Target, a bacterial restriction endonuclease: MSKTLITDEDIESIFRHLSGYKGYPSGYKPKSISQQTKILRQLFPDIDFANKNIANQQLPKNAEGWFAIPRWQTIDETYGGAIQKVLDLIKQTQSGKFHNYLKGQLDLEHLRQNAKTAKMFQRLEVQQKDHDILVVAAQFGLRHRGRSVRQARKVMNSKEFGLGAFAVGIMILTHPERLQHFDDLWIDCAGDEFAPHANGDFSAVPCFQFCCDRIEFSARWIDDDMDVYGSVSAFLPR

Starting design, a 74-residue minibinder: MSSKREYLNKILDELMYYVKKPLLYGNIDDEERKIYNKLEKILYVVKLAYEKGKLPFDELEEILKEIVEQIESL

Predicted structure:
């Protein structure tokens, strides 16, 4: 392509220019647990309360705030089903401006929670027993901006773990301002594993993008790095 | 001006959808996947540059023709 106006160098230069920003373009900031649980109770009327006292603890290093994340098991019998219900609510709260590229691919042969993530939620559920809503220290992508999901997972120590599409979808529902414009930081769901062809090759993850004037739910390979994506992760206390 | 902007945005959105389909639903090999991933990156950069006023209309139109030709060669 001798007449290509956009070279690999041009691509990297534009991404480097954009990635020089230190914050979120949207101006998103974590809401209080009280604000988040108020939103969640409007969306899930039968859901119980969070232990708000957890949010009085010192925020772990690199976390942006405390997030109210329901146990997915209180939402549906299957992880994929719980994700689908969250996606339906995103579509509703976005007045229909939503697209799901992974329709028909949320069953266990295509999508599963990463084993580390499942284990870490199990620990949080024990620590916060008797509550449907977990209070989780997290960051919404900026910490791992520009890293592939594989690179981001390598950087995470034993107290940090990726968040999957269910948790990330909940965080979008409570913080819709996080993803409203094409140049907002796009989101990798590093706590999941996705096999686009249901062939045992779980080398992708779900992602959320803002494109075509809508939120889009899609997938990316774990080795692809791009400065406009960031992996979402959570932190154990201490 | 607004009808031309809407036309190009529709083309960009259609191309974004077109390159995502093989990545998500197609039976493509690793080399084809790399090509479609690169096309997705190019389309993102083109759309962003145009929205930020860094890419004039005539240059955008020429770039879109080249992208369509590359896609058609696949």
């Amino acid at each position: 392509m001798s007449k290509t106006l956009i070279t690999d160098e041009d691509i990297e230069s534009i991404f480097r220019h954009l990635s020089g920003y230190k914050g979120y373009p949207s101006g998103y900031k974590p809401k209080s647990i009280s604000q988040q649980t108020k939103i969640l109770r409007q969306l899930f009327p039968d859901i119980d309360f969070a232990n708000k006292n957890i949010a009085n603890q010192q925020l772990p290093k690199n976390a942006e705030g405390w997030f109210a994340i329901p146990r997915w098991q209180t939402i549906d019998e299957t992880y994929g089903g719980a994700i689908q219900k969250v996606l339906d609510l995103i579509k509703q709260t976005q007045s229909g401006k939503f697209h799901n590229y992974l329709k028909g691919q949320l069953d266990l042969e295509h999508l599963r929670q990463n084993a580390k993530t499942a284990k870490m939620f199990q620990r949080l559920e024990v620590q916060q027993k008797d509550h449907d809503i977990l209070v989780v220290a997290a960051q919404f992508g900026l910490r791992h901006r520009g890293r592939s999901v594989r690179q981001a997972r390598k950087v995470m120590n034993s107290k940090e773990f990726g968040l999957g599409a269910f948790a990330v979808g909940i965080m979008i529902l409570t913080h819709p301002e996080r993803l409203q414009h094409f140049d907002d930081l796009w989101i990798d769901c590093a706590g999941d594993e996705f096999a686009p062809h249901a062939n045992g090759d779980f080398s992708a993850v779900p992602c959320f993008q803002f494109c075509c004037d809508r939120i889009e739910f899609s997938a990316r390979w774990i080795d692809d790095d791009m400065d406009v994506y960031g992996s979402v992760s959570a932190f154990l206390p201490r | 001006m607004s009808s031309k902007r809407e036309y190009l945005n529709k083309i960009l959105d259609e191309l974004m959808y077109y390159v995502k389909k093989p990545l998500l639903y197609g039976n493509i090999d690793d080399e084809e996947r790399k090509i479609y991933n690169k096309l997705e990156k190019i389309l993102y950069v083109v759309k962003l540059a145009y929205e930020k006023g860094k890419l004039p209309f005539d240059e955008l139109e020429e770039i879109l023709k080249e992208i369509v030709e590359q896609i058609e060669s696949l």

The binder's second helix lay against a hydrophobic target patch including Ile11, Phe15, Phe182 and Met226, bordered by aspartates. Its first helix met target Tyr101 and Cys212, and its third reached the target's N-terminal segment. All structures and outcomes here were computed, not measured.

## Step 1: positions 20, 24, 25, 66

Together, K20M, L24I, Y25F and E66D left predicted binding essentially unchanged. Binder Met20 lost lysine's bonds to target Gln209 and Glu216, and Phe25 lacked the hydroxyl to bond target Tyr101. New contacts, from the Phe25 backbone to target His197 and from binder Glu40 to target Met226, may have compensated. The starting design remained the baseline.

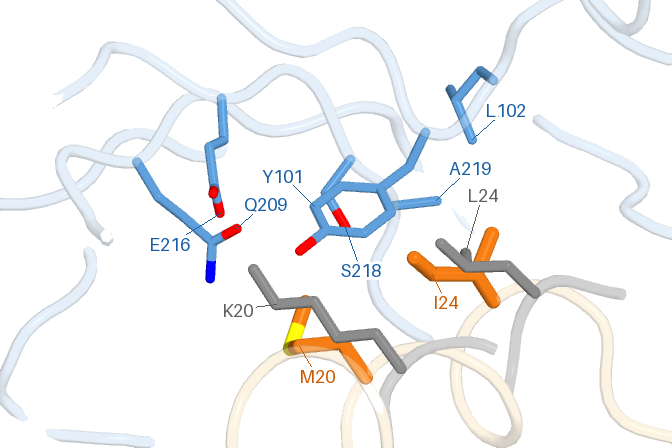
L24I and K20M near target Tyr101, Gln209 and Glu216, with old side chains gray, new ones orange and target residues blue. Throughout, dashed lines are the polar contacts of just the one model drawn; the text goes by what most predictions agree on, which may be fewer bonds.

## Step 2: positions 37, 40, 52, 66

The N37G, E40A, K52E and E66A form was predicted to perform far worse than the baseline and was dropped. It could not be placed reliably on the target. Binder Asn37 had bonded target Asp224, and Lys52 had paired with target Asp183. Glycine can destabilize a helix and glutamate would repel that aspartate, so either could have contributed.

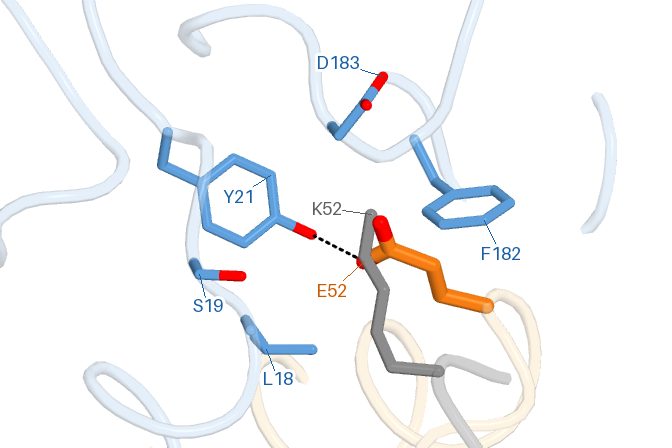
K52E beside target Phe182 and Asp183.

## Step 3: positions 13, 49

The D13N and A49L variant was expected to bind more tightly and became the baseline. Binder Asn13 rested on target Cys212 as aspartate had, without the charge. Leu49 reached target Ile14, where alanine had made no lasting contact, and binder Glu66 settled against target Thr4. The added hydrophobic packing plausibly helped, though neither swap was tried alone.

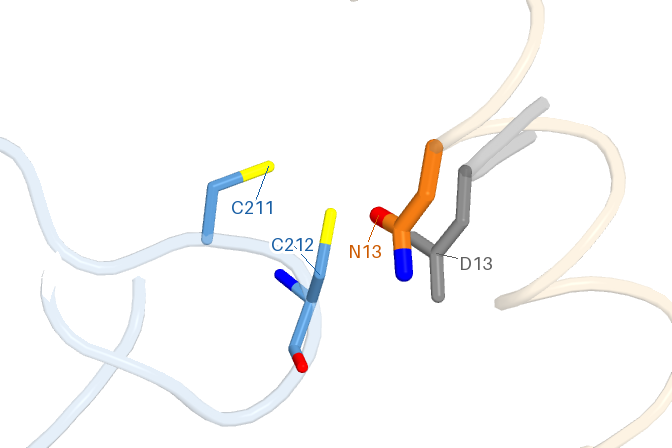
D13N beside target Cys211 and Cys212.

## Step 4: positions 52, 66

K52Y with E66Y decreased predicted affinity and was discarded. Binder Tyr52 still hydrogen-bonded to target Asp183, but could not supply lysine's charge. Tyr66 lost glutamate's hold on target Thr4, and binder Leu49 left target Ile14. Aromatic rings seemed poor substitutes at these polar contacts.

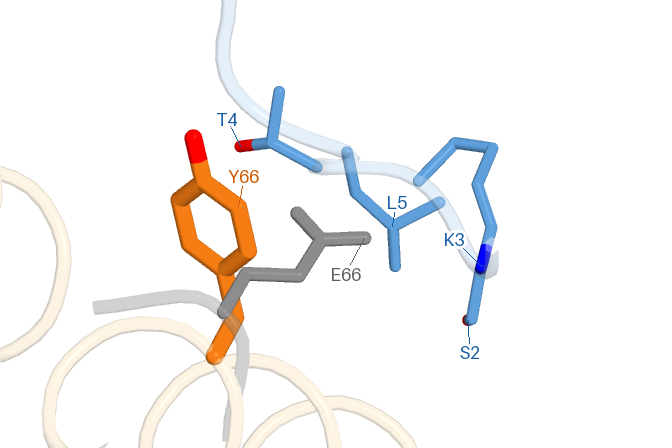
E66Y near target Lys3, Thr4 and Leu5.

## Step 5: positions 38, 44, 51, 66

For K38P, Y44R, E51M and E66I, the binding prediction fell far below the baseline, which stayed. No dependable bound structure emerged. Binder Tyr44 had nestled among target Phe15, Phe182, Trp186, Met226 and Val228, an unfavorable setting for a charge. Proline at 38 also removed the salt bridge to target Asp8 and probably disrupted the helix.

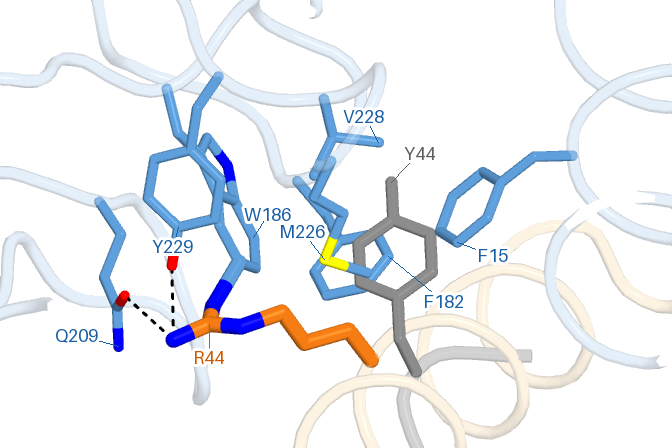
Y44R among target Phe15, Phe182, Trp186 and Met226.

## Step 6: positions 13, 33, 42, 62

N13Q, R33S, I42R and E62D greatly weakened predicted binding and were not kept. Binder Ser33 was too short to cover target Trp221 as arginine had, and binder Lys20 left target Tyr101. Arg42 bonded the backbone of target Ile6 but brought a charge against hydrophobic Ile11. These costs apparently outweighed a new salt bridge from binder Asp62 to target Lys3.

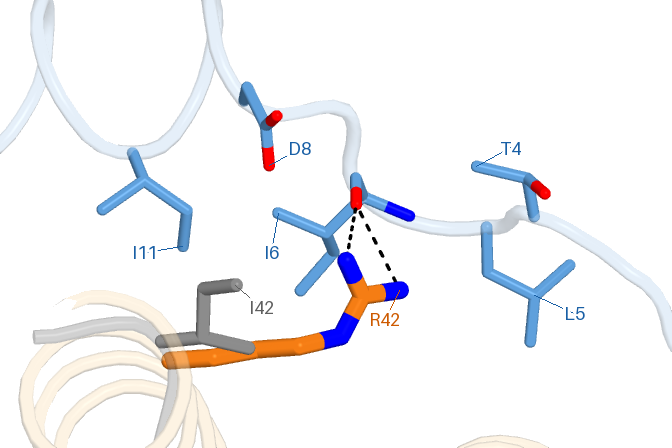
I42R near target Ile6 and Ile11.

## Step 7: positions 38, 41, 51, 66

The K38M, K41Y, E51T and E66L form fared worse than the baseline in prediction and was set aside. Binder Tyr41 added contacts with target Asp227 and Val228, but its neighbor Tyr44 lost target Phe15 and Met226, suggesting crowding. Binder Met38 and Leu66, both nonpolar, gave up the bonds to target Asp8 and Thr4.

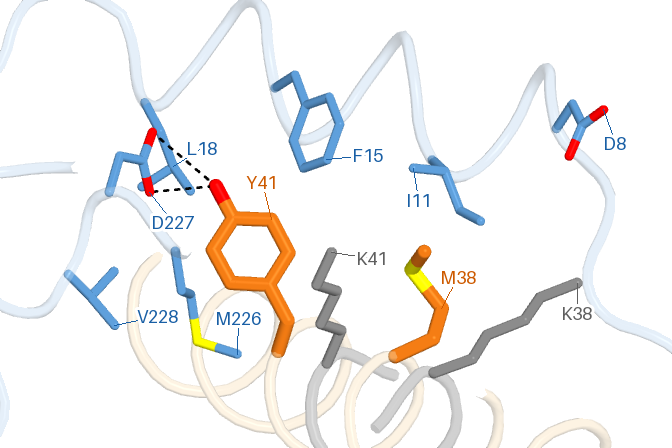
K41Y and K38M near target Asp8, Phe15, Met226 and Asp227.

## Step 8: positions 41, 62

The K41N and E62A variant was predicted to bind less tightly, so the baseline stood. Binder Asn41 still touched target Phe15 and Met226 but missed the Asp225 backbone that lysine had bonded. Binder Lys20 and Leu49 also lost target Gln209 and Ile14, respectively. Position 62 had no stable contact before or after, making the shorter side chain at 41 the likelier cause.

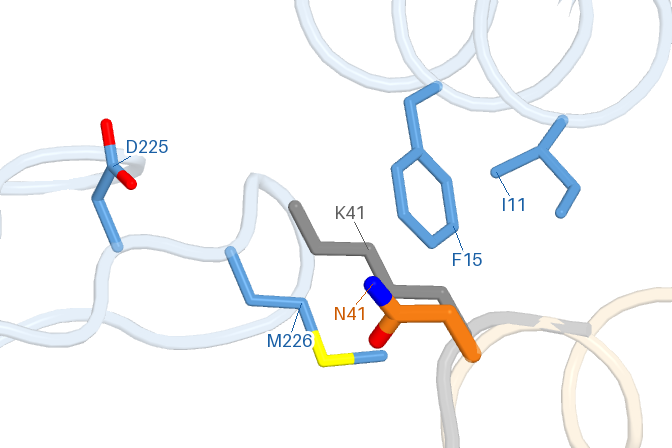
K41N beside target Phe15, Asp225 and Met226.

## Step 9: positions 17, 27, 38

Y17E, N27R and K38R increased predicted affinity, giving a new baseline. Binder Glu17 stayed against target Tyr101, so that contact did not need a ring. Arg27 reached target His197, which asparagine had not, and Arg38 preserved the salt bridge to target Asp8. Binder Glu40 paired with target Arg220, while Lys20 lost its bond to target Gln209. The gain could not be assigned to one swap.

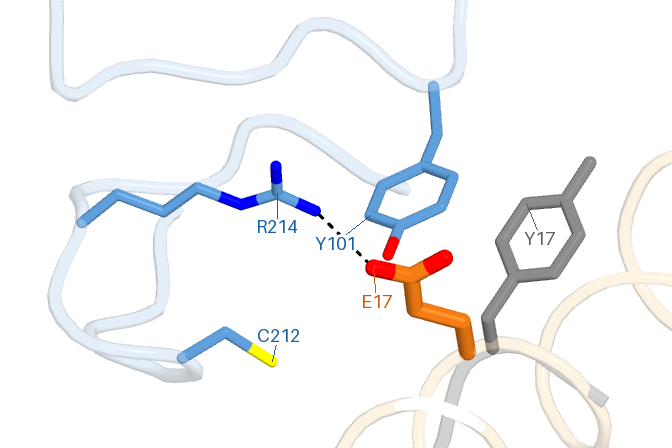
Y17E near target Tyr101, Cys212 and Arg214.

## Step 10: positions 51, 52

With E51L and K52P, modelled binding weakened, and the baseline was retained. Binder Leu51 lay on target Phe182 as glutamate had, but Pro52 abandoned the salt bridge to target Asp183. Binder Leu48 also came off Phe182, consistent with proline distorting the helix end.

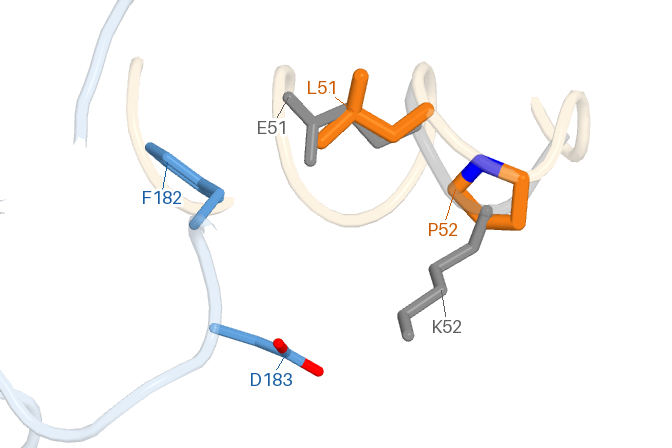
E51L and K52P beside target Phe182 and Asp183.

## Step 11: positions 9, 24, 56, 66

N9F, L24I, P56D and E66N strengthened predicted binding and were carried forward. Binder Asn66 kept the hydrogen bond to the target's Thr4 backbone and packed against Leu5, while binder Glu59 gained a bond to the target's Lys3 backbone. Binder Ile24 held target Tyr101 but lost Leu102, and binder Lys20 and Tyr25 bonded target Gln209 and His197, respectively. Binder Phe9 and Asp56 made no lasting target contact, so any effect was presumably indirect.

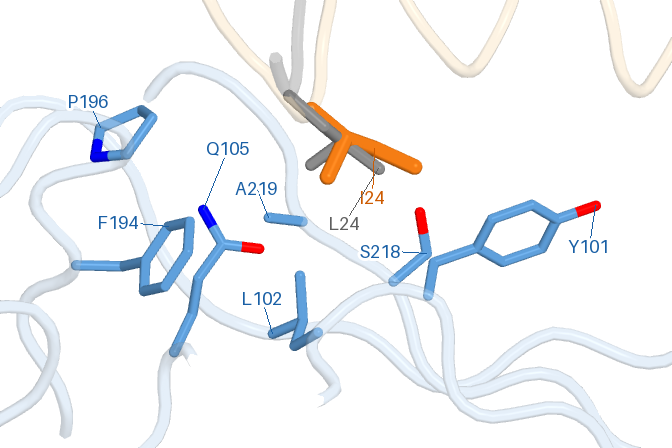
L24I near target Tyr101, Leu102 and Ala219.

## Step 12: positions 16, 32

The M16F and E32Q form was predicted to be on a par with the baseline and was not adopted. Binder Phe16 touched target Phe182 and Cys211 just as methionine had, and position 32 stayed clear of the target. Binder Tyr25 lost its backbone bond to target His197 at no evident cost.

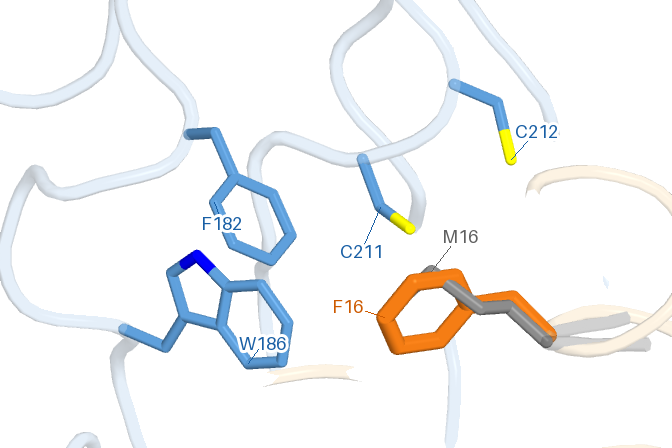
M16F beside target Phe182 and Cys211.

## Step 13: positions 47, 49, 59, 66

The K47H, L49Y, E59Q and N66F variant was expected to bind less tightly and was dropped. Binder His47 kept target Phe182, and Tyr49 lay on target Ile14. However, Gln59 lost glutamate's contacts with target Ser2 and Lys3, and Phe66 could not bond the target's Thr4 backbone. Binder Ile42 and Val46 also left target Ile6, suggesting a looser grip on the N-terminal segment.

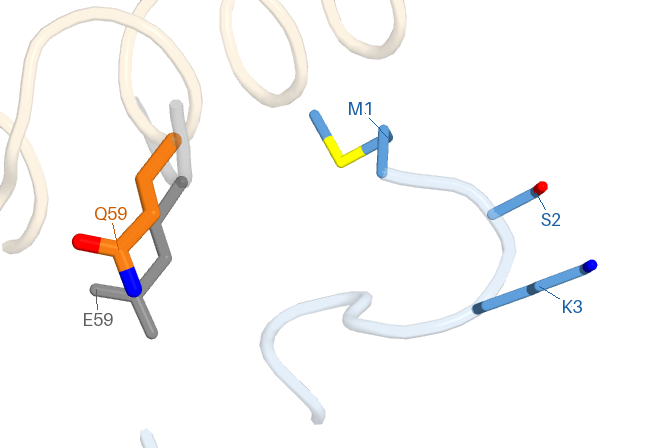
E59Q near target Met1, Ser2 and Lys3.

## Step 14: positions 6, 51, 63, 74

E6K, E51M, I63V and L74I did not appreciably alter predicted affinity, and the baseline held. The smaller binder Val63 kept target Lys3 and Thr4 but lost Ile6, while Met51 packed more closely on target Phe182, perhaps an even trade. Binder positions 6 and 74 remained off the interface.

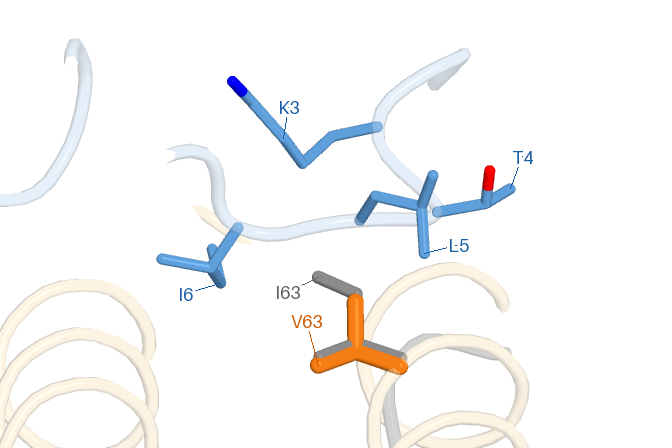
I63V beside target Lys3, Thr4 and Ile6.

## Step 15: positions 24, 40, 44, 55

With I24K, E40I, Y44F and L55A, predicted binding was far weaker, and the set was discarded. The binder shifted on the target. Its Lys24 left target Tyr101, Ile40 lost glutamate's contacts with target Met226 and Tyr229, and Phe44 no longer touched target Leu18 or Met226. With so much moving, the value of the Tyr44 hydroxyl remained uncertain.

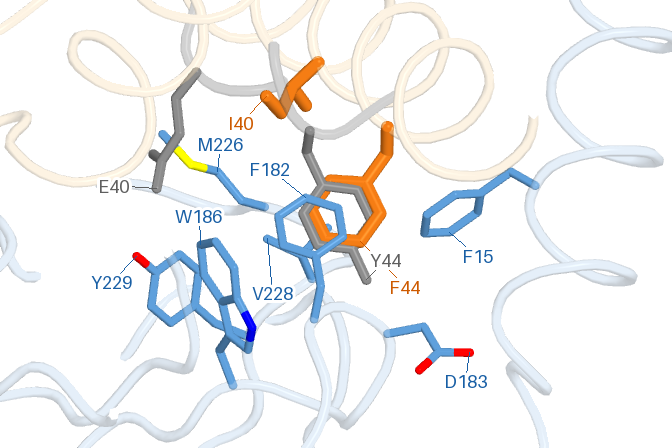
Y44F and E40I near target Phe15, Trp186, Met226 and Tyr229.

## Step 16: positions 26, 40, 41, 47

G26A, E40R, K41M and K47Y sharply weakened predicted binding and were not kept. Binder Tyr25 and Ala26 lost their backbone bonds to target His197, possibly because the turn needed glycine's flexibility. Binder Arg40 still bonded target Tyr229 but left Met226, as did binder Tyr44, and Met41 lost target Ile11. Binder Lys20 left target Gln209 and sat near Arg214, a like charge.

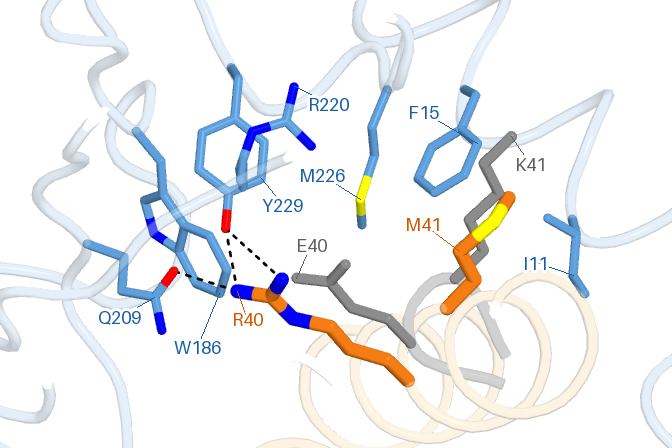
E40R and K41M near target Ile11, Arg220, Met226 and Tyr229.

## The resulting design

The best design came from step 11, with a confidently modelled interface and far better predicted binding than the start. It carried N9F, D13N, Y17E, L24I, N27R, K38R, A49L, P56D and E66N.

Final sequence: MSSKREYLFKILNELMEYVKKPLIYGRIDDEERKIYNRLEKILYVVKLLYEKGKLDFDELEEILKNIVEQIESL

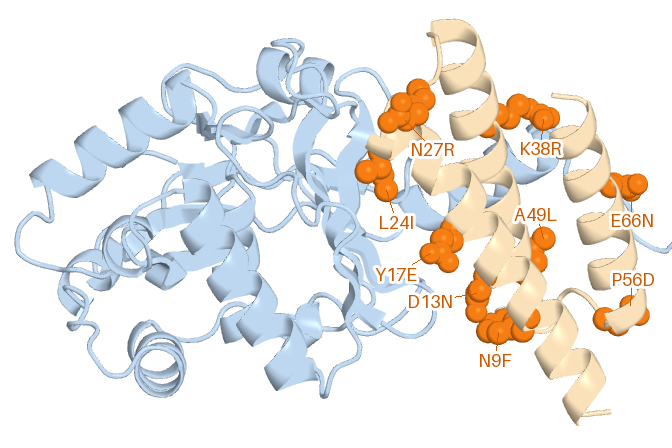
The final complex, with the target pale blue, the binder pale orange and side chains that differ from the start as orange spheres.

## What the target wants

Swaps always came in groups, so these preferences are inferences. The predictions favored a hydrophobic face on the binder's second helix: Tyr44 among target Phe15, Phe182, Trp186 and Met226, supported by binder Ile42, Val45, Val46 and Leu48. Around it, they favored positive side chains at 38 and 52, facing target Asp8 and Asp183, along with glutamate at 40 and lysine at 41.

On the first helix and following loop, the favored arrangement put an aliphatic residue at 24 against target Tyr101, with Gly26 and Arg27 at target His197. On the third helix, it used polar Glu59 and Asn66 to bond the target's N-terminal backbone. Binder positions 16 and 63 appeared to tolerate other hydrophobic side chains.

The predictions argued against prolines in the second helix, arginine at 42 or 44, loss of the positive charge at 38 or 52, and aromatic or aliphatic residues at 66.